# Side-chain swaps in a nanobody against a bacterial monooxygenase

The target was a protein from Burkholderiales annotated as an antibiotic biosynthesis monooxygenase, possibly just one domain of it. The binder was a nanobody.

Target sequence: MIIEVTTLHIHPGQNQAFEAAITQAAQSFIAPFPGCLGYSIRRCIEERSQYVIEIRWKTLEDHMEGFRKSKVFTAWRAAISEHFAQAPGTFHYECLEQYSA

Starting nanobody: QVQLVESGGGLVQAGGSLRLSCAASRSLSSFGIVGWYRQAPGKQRELVADITKKGFTNYADSVKGRFTIARDNAKNTAYLQMNSLKPEDTAVYYCNAFRVRGGILDLWGQGTQVTVSS

In silico complex, binder last:
Amino acid sequence: MIIEVTTLHIHPGQNQAFEAAITQAAQSFIAPFPGCLGYSIRRCIEERSQYVIEIRWKTLEDHMEGFRKSKVFTAWRAAISEHFAQAPGTFHYECLEQYSA
Amino acid sequence: QVQLVESGGGLVQAGGSLRLSCAASRSLSSFGIVGWYRQAPGKQRELVADITKKGFTNYADSVKGRFTIARDNAKNTAYLQMNSLKPEDTAVYYCNAFRVRGGILDLWGQGTQVTVSS
Repeated sequence: MIIEVTTLHIHPGQNQAFEAAITQAAQSFIAPFPGCLGYSIRRCIEERSQYVIEIRWKTLEDHMEGFRKSKVFTAWRAAISEHFAQAPGTFHYECLEQYSA
Repeated sequence: QVQLVESGGGLVQAGGSLRLSCAASRSLSSFGIVGWYRQAPGKQRELVADITKKGFTNYADSVKGRFTIARDNAKNTAYLQMNSLKPEDTAVYYCNAFRVRGGILDLWGQGTQVTVSS
């Protein structure tokens, strides 16, 4: 399992529209995609225009060779990219440790 | 209804360049993403490059640094500049325009042949 962390920067004044768009798009295009184990969408407290979507993938290849090369990725970008003030930043992480209280 | 017509394909020697054009019959600006796909004989159609309404691009790894996509919404046209062409770039190239807002619409052109001789 790996975690995709994608940082999104949104045009000022478009937060509400973006939040509705990305929530619907993730349910339609991310959640059902093969290899997706779940996702979360977070709004930055310190920077109003910054968001993170975290997507758990079974493998890196499910993201990079599966999702990103599919027409579903095109649909995902078509649904939300109008709100972007800059290109998204994406990194992948392996879990070294996880604690739950 | 919107129609997409590709042009600019042809035969070129390896190392050469071609510029593909995709002309839309009506407003291209209603499409969030416009792009190019290609299909070689016996292979699946694959994404080559696409570009959002705001100009954010996405390229297949095999074409990065050699191909450049551009979009001119005012002229209802998208372009693919292909430099440093290789025999493995030989395929039919299809223009695609894709919209989600107001209902999914996925339009394809008829394709243009690109042949790169060694």

The site centered on the target's helical stretch from Lys71 to His83 and the following loop, Phe84 to Ala87, with Ala17, Ala21 and Phe29 nearby. Numbering runs sequentially along each chain, not by an antibody scheme.

Every structure here, and every gain or loss, was computed rather than measured. Each variant was built on and compared with the incumbent, the best design up to that point.

## V100I

The nanobody's Val100, in CDR3, rested on the target's Ala75, Ala78 and Ala79. With isoleucine there, the variant was predicted to bind more tightly and became the incumbent. Ile100 gave up Ala75 but reached Phe29, so its extra carbon probably extended the hydrophobic contact.

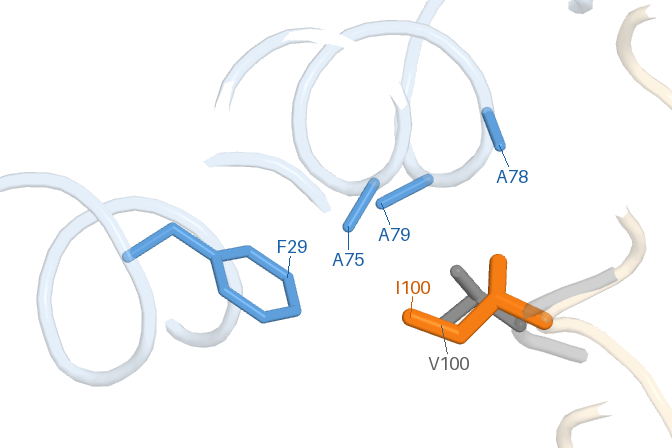
V100I beside the target's Phe29, Ala75, Ala78 and Ala79, with the old side chain gray, the new one orange and target residues blue. Only one of the repeated predictions is pictured each time, with dashes for its possible hydrogen bonds; the description keeps to bonds found in a majority of the models.

## F56Q and N58R

In CDR2, Phe56 lay against the target's Phe84, Gln86 and Ala87, and its backbone hydrogen-bonded to Arg77. Asn58 grazed the target's Arg68, Phe73 and Arg77. The pair was expected to hurt badly, and no reliable complex emerged. Losing the ring or placing arginine near two target arginines could each be responsible.

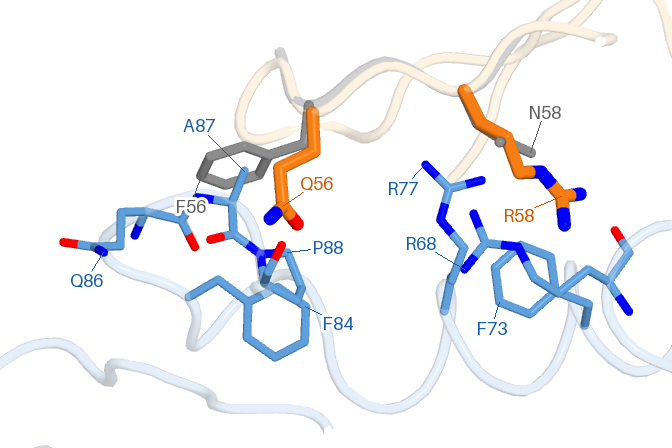
F56Q and N58R, overlaid on the earlier pose, near the target's Arg68, Arg77 and Phe84.

## T52D and N96S

Thr52 in CDR2 touched the target's Ser81, while Asn96 in CDR3 hydrogen-bonded to Lys71. This variant was predicted to bind far more weakly, its placement uncertain. Aspartate may be costly to bury, and serine may fall short of the lysine.

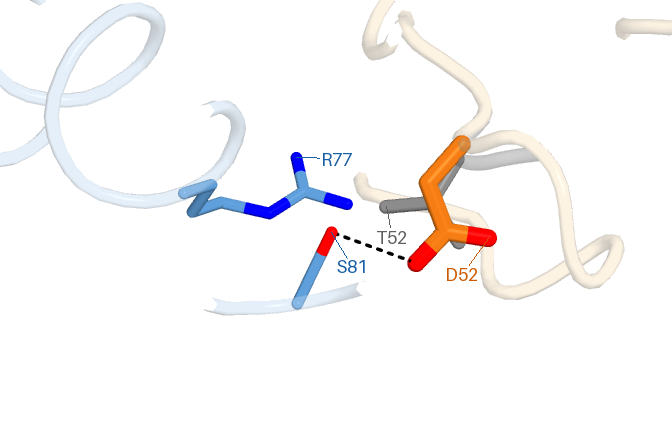
T52D beside the target's Arg77 and Ser81.

## F98L

CDR3's Phe98 covered the target's Lys71, Thr74, Ala75 and Ala78. Leucine was expected to help, and it was kept.

Leu98 held all but Lys71, which the framework's Tyr37 now touched. Asn58 settled against Arg77 and Ile100 regained Ala75, although Lys54's hydrogen bonds to His11 and the Glu82 backbone disappeared, as did Phe56's to Arg77. The smaller side chain may have let its neighbors sit more snugly on the helix.

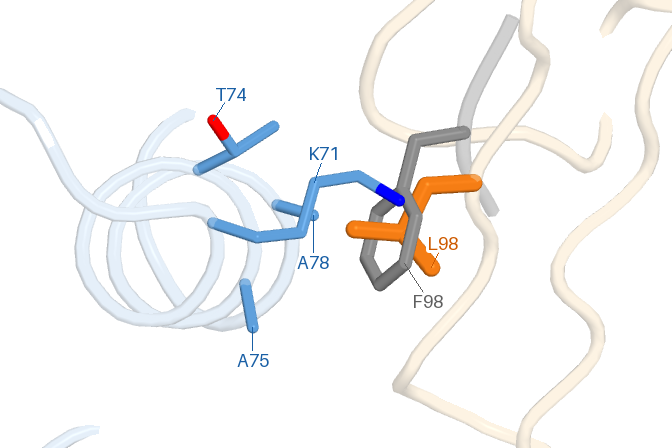
F98L with the target's Lys71, Thr74, Ala75 and Ala78.

## I33L and T52K

Ile33 in CDR1 nestled against the target's Thr74, Arg77 and Ala78, and Thr52 met Ser81. Predicted binding was much weaker, with no dependable pose. Leucine branches differently and lysine is long and charged, so either might have fitted poorly.

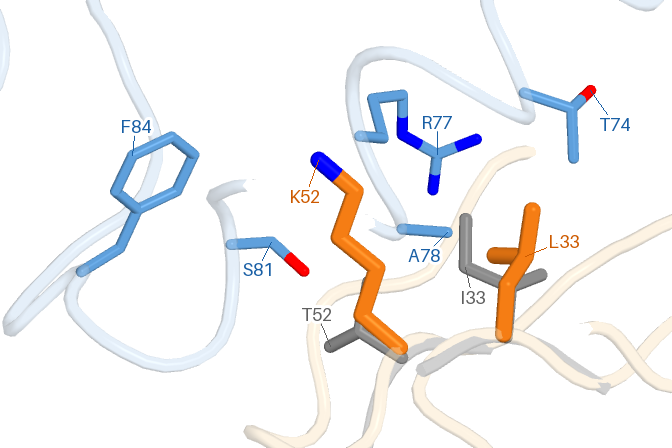
I33L and T52K, overlaid on the earlier pose, near the target's Thr74, Arg77, Ala78 and Ser81.

## S29A and G32S

In CDR1, the nanobody's Ser29 had no lasting target contact, and Gly32 brushed Ala78. The variant was predicted to bind more weakly. Ala29 stayed clear of the target, while Ser32 pressed on Ala78 and hydrogen-bonded to its backbone. However, the nanobody's Arg101 lost its bond to the Ala79 backbone, perhaps a poor trade.

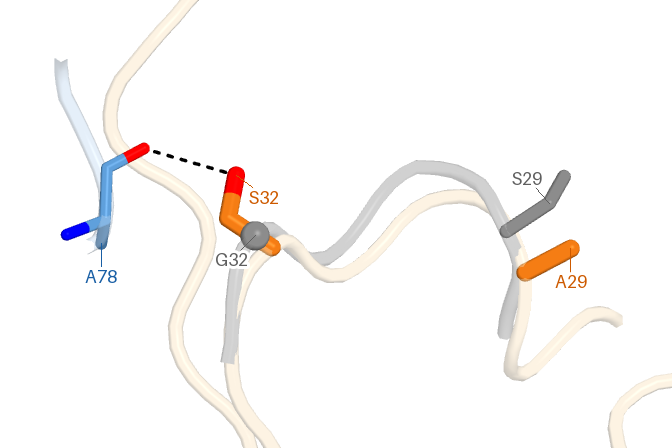
G32S and S29A, with the target's Ala78.

## F56L

This swap changed only Phe56, which lay along the target's Phe84, Gln86 and Ala87. It was expected to hurt severely, and the nanobody could not be placed with confidence. Since leucine is also hydrophobic, the loop seems to need the ring's broad, flat face.

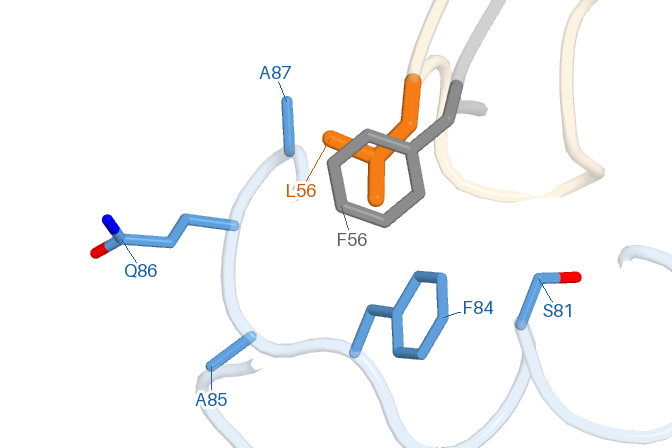
F56L beside the target's Phe84, Gln86 and Ala87.

## I33R and I100Y

Ile33 contacted the target's Thr74, Arg77 and Ala78, while Ile100 spanned Phe29, Ala75, Ala78 and Ala79. Predicted binding fell sharply, leaving no credible pose. Both replacements are bulky for a closely packed helix, and arginine might also repel Arg77.

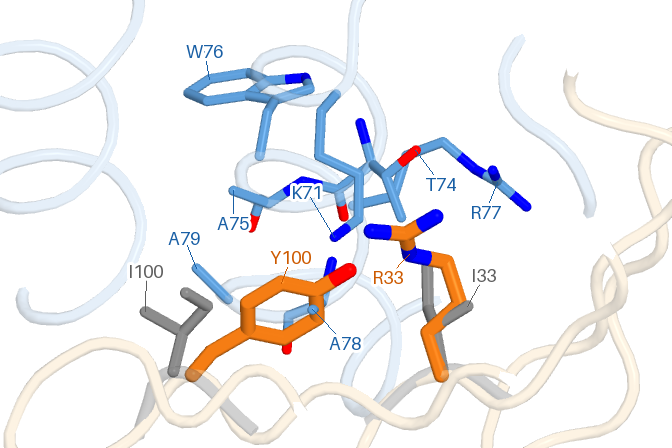
I33R and I100Y, overlaid on the earlier pose, along the target's Thr74, Ala75, Arg77, Ala78 and Ala79.

## I33K and L98G

Ile33 and Leu98 shared the target's Thr74 and Ala78, with Ile33 also on Arg77 and Leu98 on Ala75. The variant was predicted to bind much more weakly, and its docking was unresolved. Glycine presumably left a cavity, while lysine brought positive charge toward Arg77.

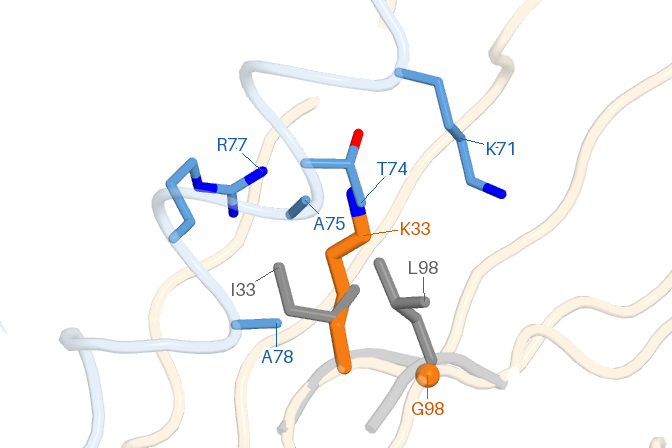
I33K and L98G, overlaid on the earlier pose, near the target's Thr74, Ala75, Arg77 and Ala78.

## D106E

Asp106 in CDR3 formed a salt bridge with the target's Lys71. Lengthening it to glutamate was expected to hurt considerably. The bridge survived, but Arg101 stopped packing against Ala79. The longer acid may have shifted CDR3, though these contacts hardly explain so large a drop.

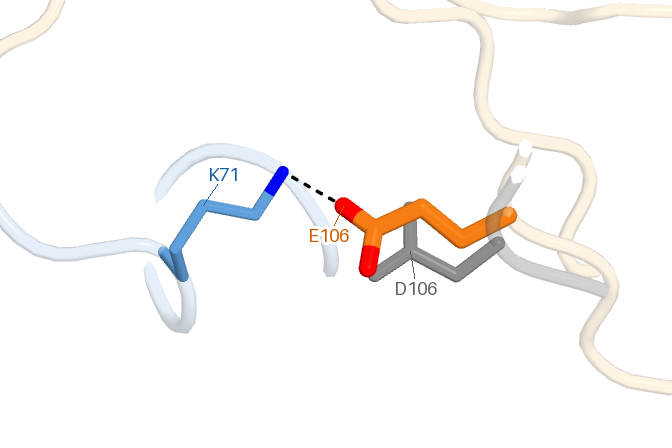
D106E with the target's Lys71.

## D50N

CDR2's Asp50 made a salt bridge with the target's Arg77. With asparagine, the nanobody was predicted to bind far more weakly and had no trustworthy pose. The two side chains are almost the same shape, which points to the negative charge as what mattered.

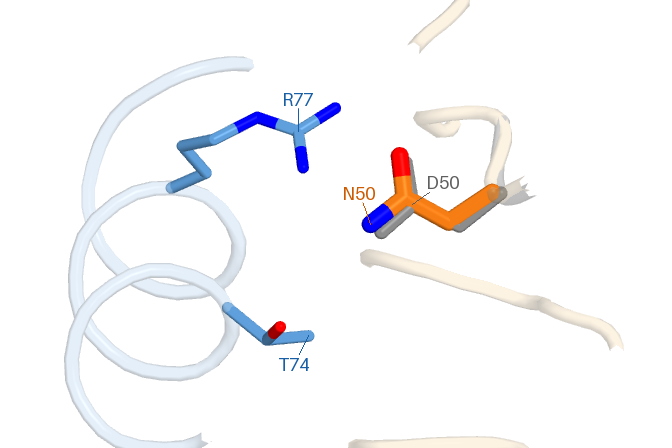
D50N, overlaid on the earlier pose, beside the target's Thr74 and Arg77.

## N58L

Asn58 now leaned on the target's Arg77. The leucine variant was predicted to bind more tightly and took over as incumbent. Leu58 only skimmed Phe73 and Arg77, so the contacts explain little, though a nonpolar side chain plausibly suits the neighboring ring.

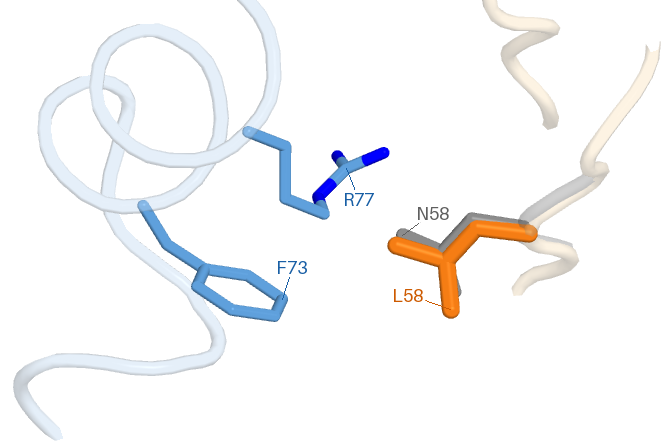
N58L beside the target's Phe73 and Arg77.

## L58W and I100Y

Leu58 lightly touched the target's Phe73 and Arg77, and Ile100 lay over Phe29, Ala75, Ala78 and Ala79. These swaps were expected to hurt greatly, and no convincing complex formed. Crowding is plausible, but tyrosine at 100 had again come with a partner and could not be blamed alone.

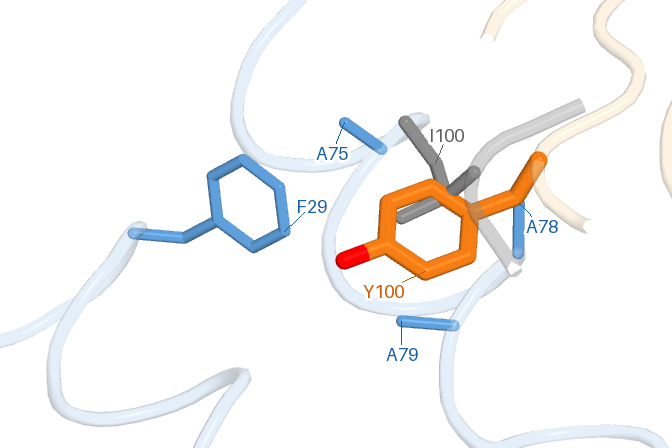
I100Y with the target's Phe29, Ala75, Ala78 and Ala79.

## D106E with Leu58 in place

Asp106, still paired with the target's Lys71, was again swapped for glutamate. Predicted binding was once more far weaker. The bridge persisted, but Ile100 left Phe29, and Arg101 lost its Ala79 backbone bond and its packing on His83. This supported the idea that extra length displaces CDR3.

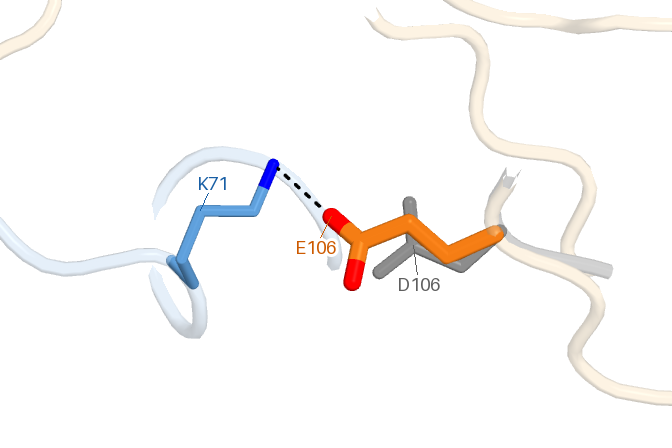
D106E beside the target's Lys71.

## I33N and K54Y

Ile33 sat on the target's Thr74, Arg77 and Ala78, and CDR2's Lys54 lay against Glu82. The variant was predicted to bind much more weakly, without a settled pose. A polar amide may be a poor substitute for isoleucine's packing, though the tyrosine could also have interfered.

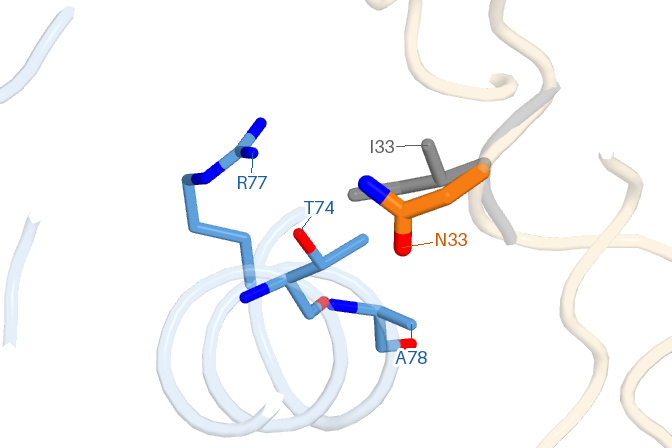
I33N, overlaid on the earlier pose, near the target's Thr74, Arg77 and Ala78.

## R101S

CDR3's Arg101 formed a salt bridge with the target's Glu82, and both packed against and hydrogen-bonded to His83 and Ala79, the latter through its backbone. Serine was expected to hurt heavily. It kept no stable target contact, and Ile100 slipped off Phe29 and Ala79, although Asn96 regained a hydrogen bond to Lys71. Arginine's reach and charge apparently anchored this part of CDR3.

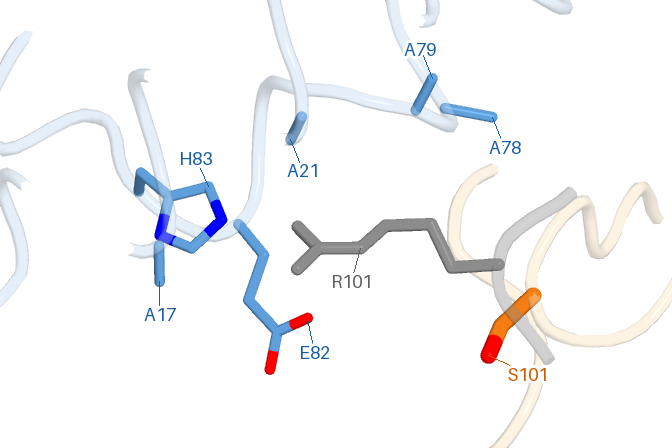
R101S with the target's Ala21, Ala79, Glu82 and His83.

## T52S and K54G

Thr52 by now only grazed the target's Ser81, while Lys54 rested on Glu82. This variant was predicted to bind more tightly, and both swaps were carried forward. Ser52 still grazed Ser81, Gly54 made no lasting contact, and Ile100 lost Ala78. The contacts do not explain the gain. Glycine may have eased the CDR2 turn, but neither swap was tested alone.

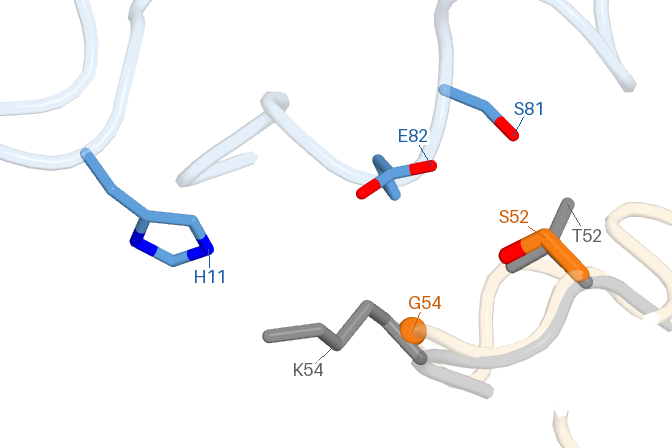
T52S and K54G near the target's His11, Ser81 and Glu82.

## D50R and L98Y

Asp50 paired with the target's Arg77, and Leu98 covered Thr74, Ala75 and Ala78. The combination was predicted to bind far more weakly, with no reliable placement. Charge reversal probably repelled Arg77, and tyrosine restored bulk where leucine had outperformed phenylalanine.

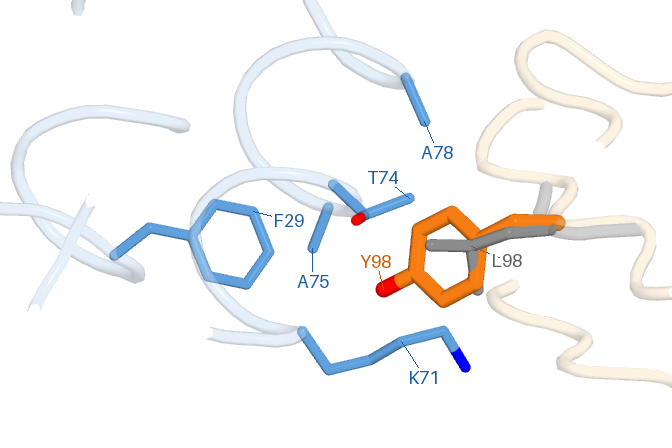
L98Y, overlaid on the earlier pose, near the target's Thr74, Ala75 and Ala78.

## The resulting design

The best design combined T52S, K54G, N58L, F98L and V100I. It was predicted to bind far more tightly than the starting nanobody, with a confidently modelled interface.

Final nanobody: QVQLVESGGGLVQAGGSLRLSCAASRSLSSFGIVGWYRQAPGKQRELVADISKGGFTLYADSVKGRFTIARDNAKNTAYLQMNSLKPEDTAVYYCNALRIRGGILDLWGQGTQVTVSS

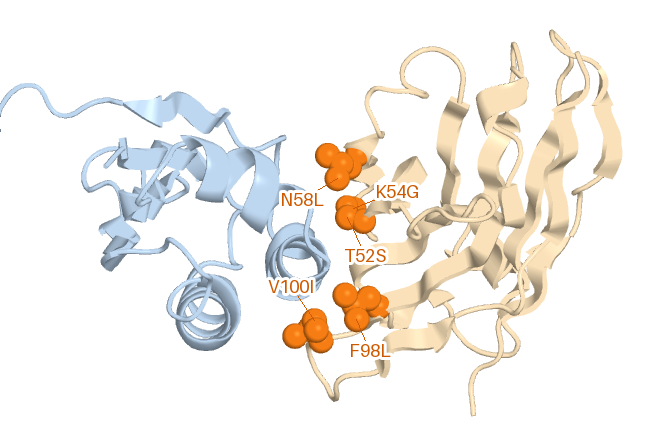
The whole final complex, with the target pale blue, the nanobody pale orange and side chains that differ from the start as orange spheres.

## What this target wants

The predictions favored medium-sized aliphatic side chains over the target's alanine-rich helix: Leu98 on Thr74, Ala75 and Ala78, and Ile100 reaching Phe29. Ile33 also looked worth keeping, though it was never changed alone. The target's loop preferred the ring of Phe56, and Leu58 ended up packed against Phe73.

Around that core, they favored complementary charges: Asp50 for the target's Arg77, the short Asp106 for Lys71, and Arg101 for Glu82 and its neighbors. The nanobody's Lys53 also paired with Glu82 but went untested. Small residues at 52 and 54 did well together.

The predictions argued against neutralizing Asp50, lengthening Asp106, cutting back Arg101 or removing the ring at 56. On weaker evidence from paired swaps, they also disfavored charged or polar residues at 33 and tyrosine at 98 or 100.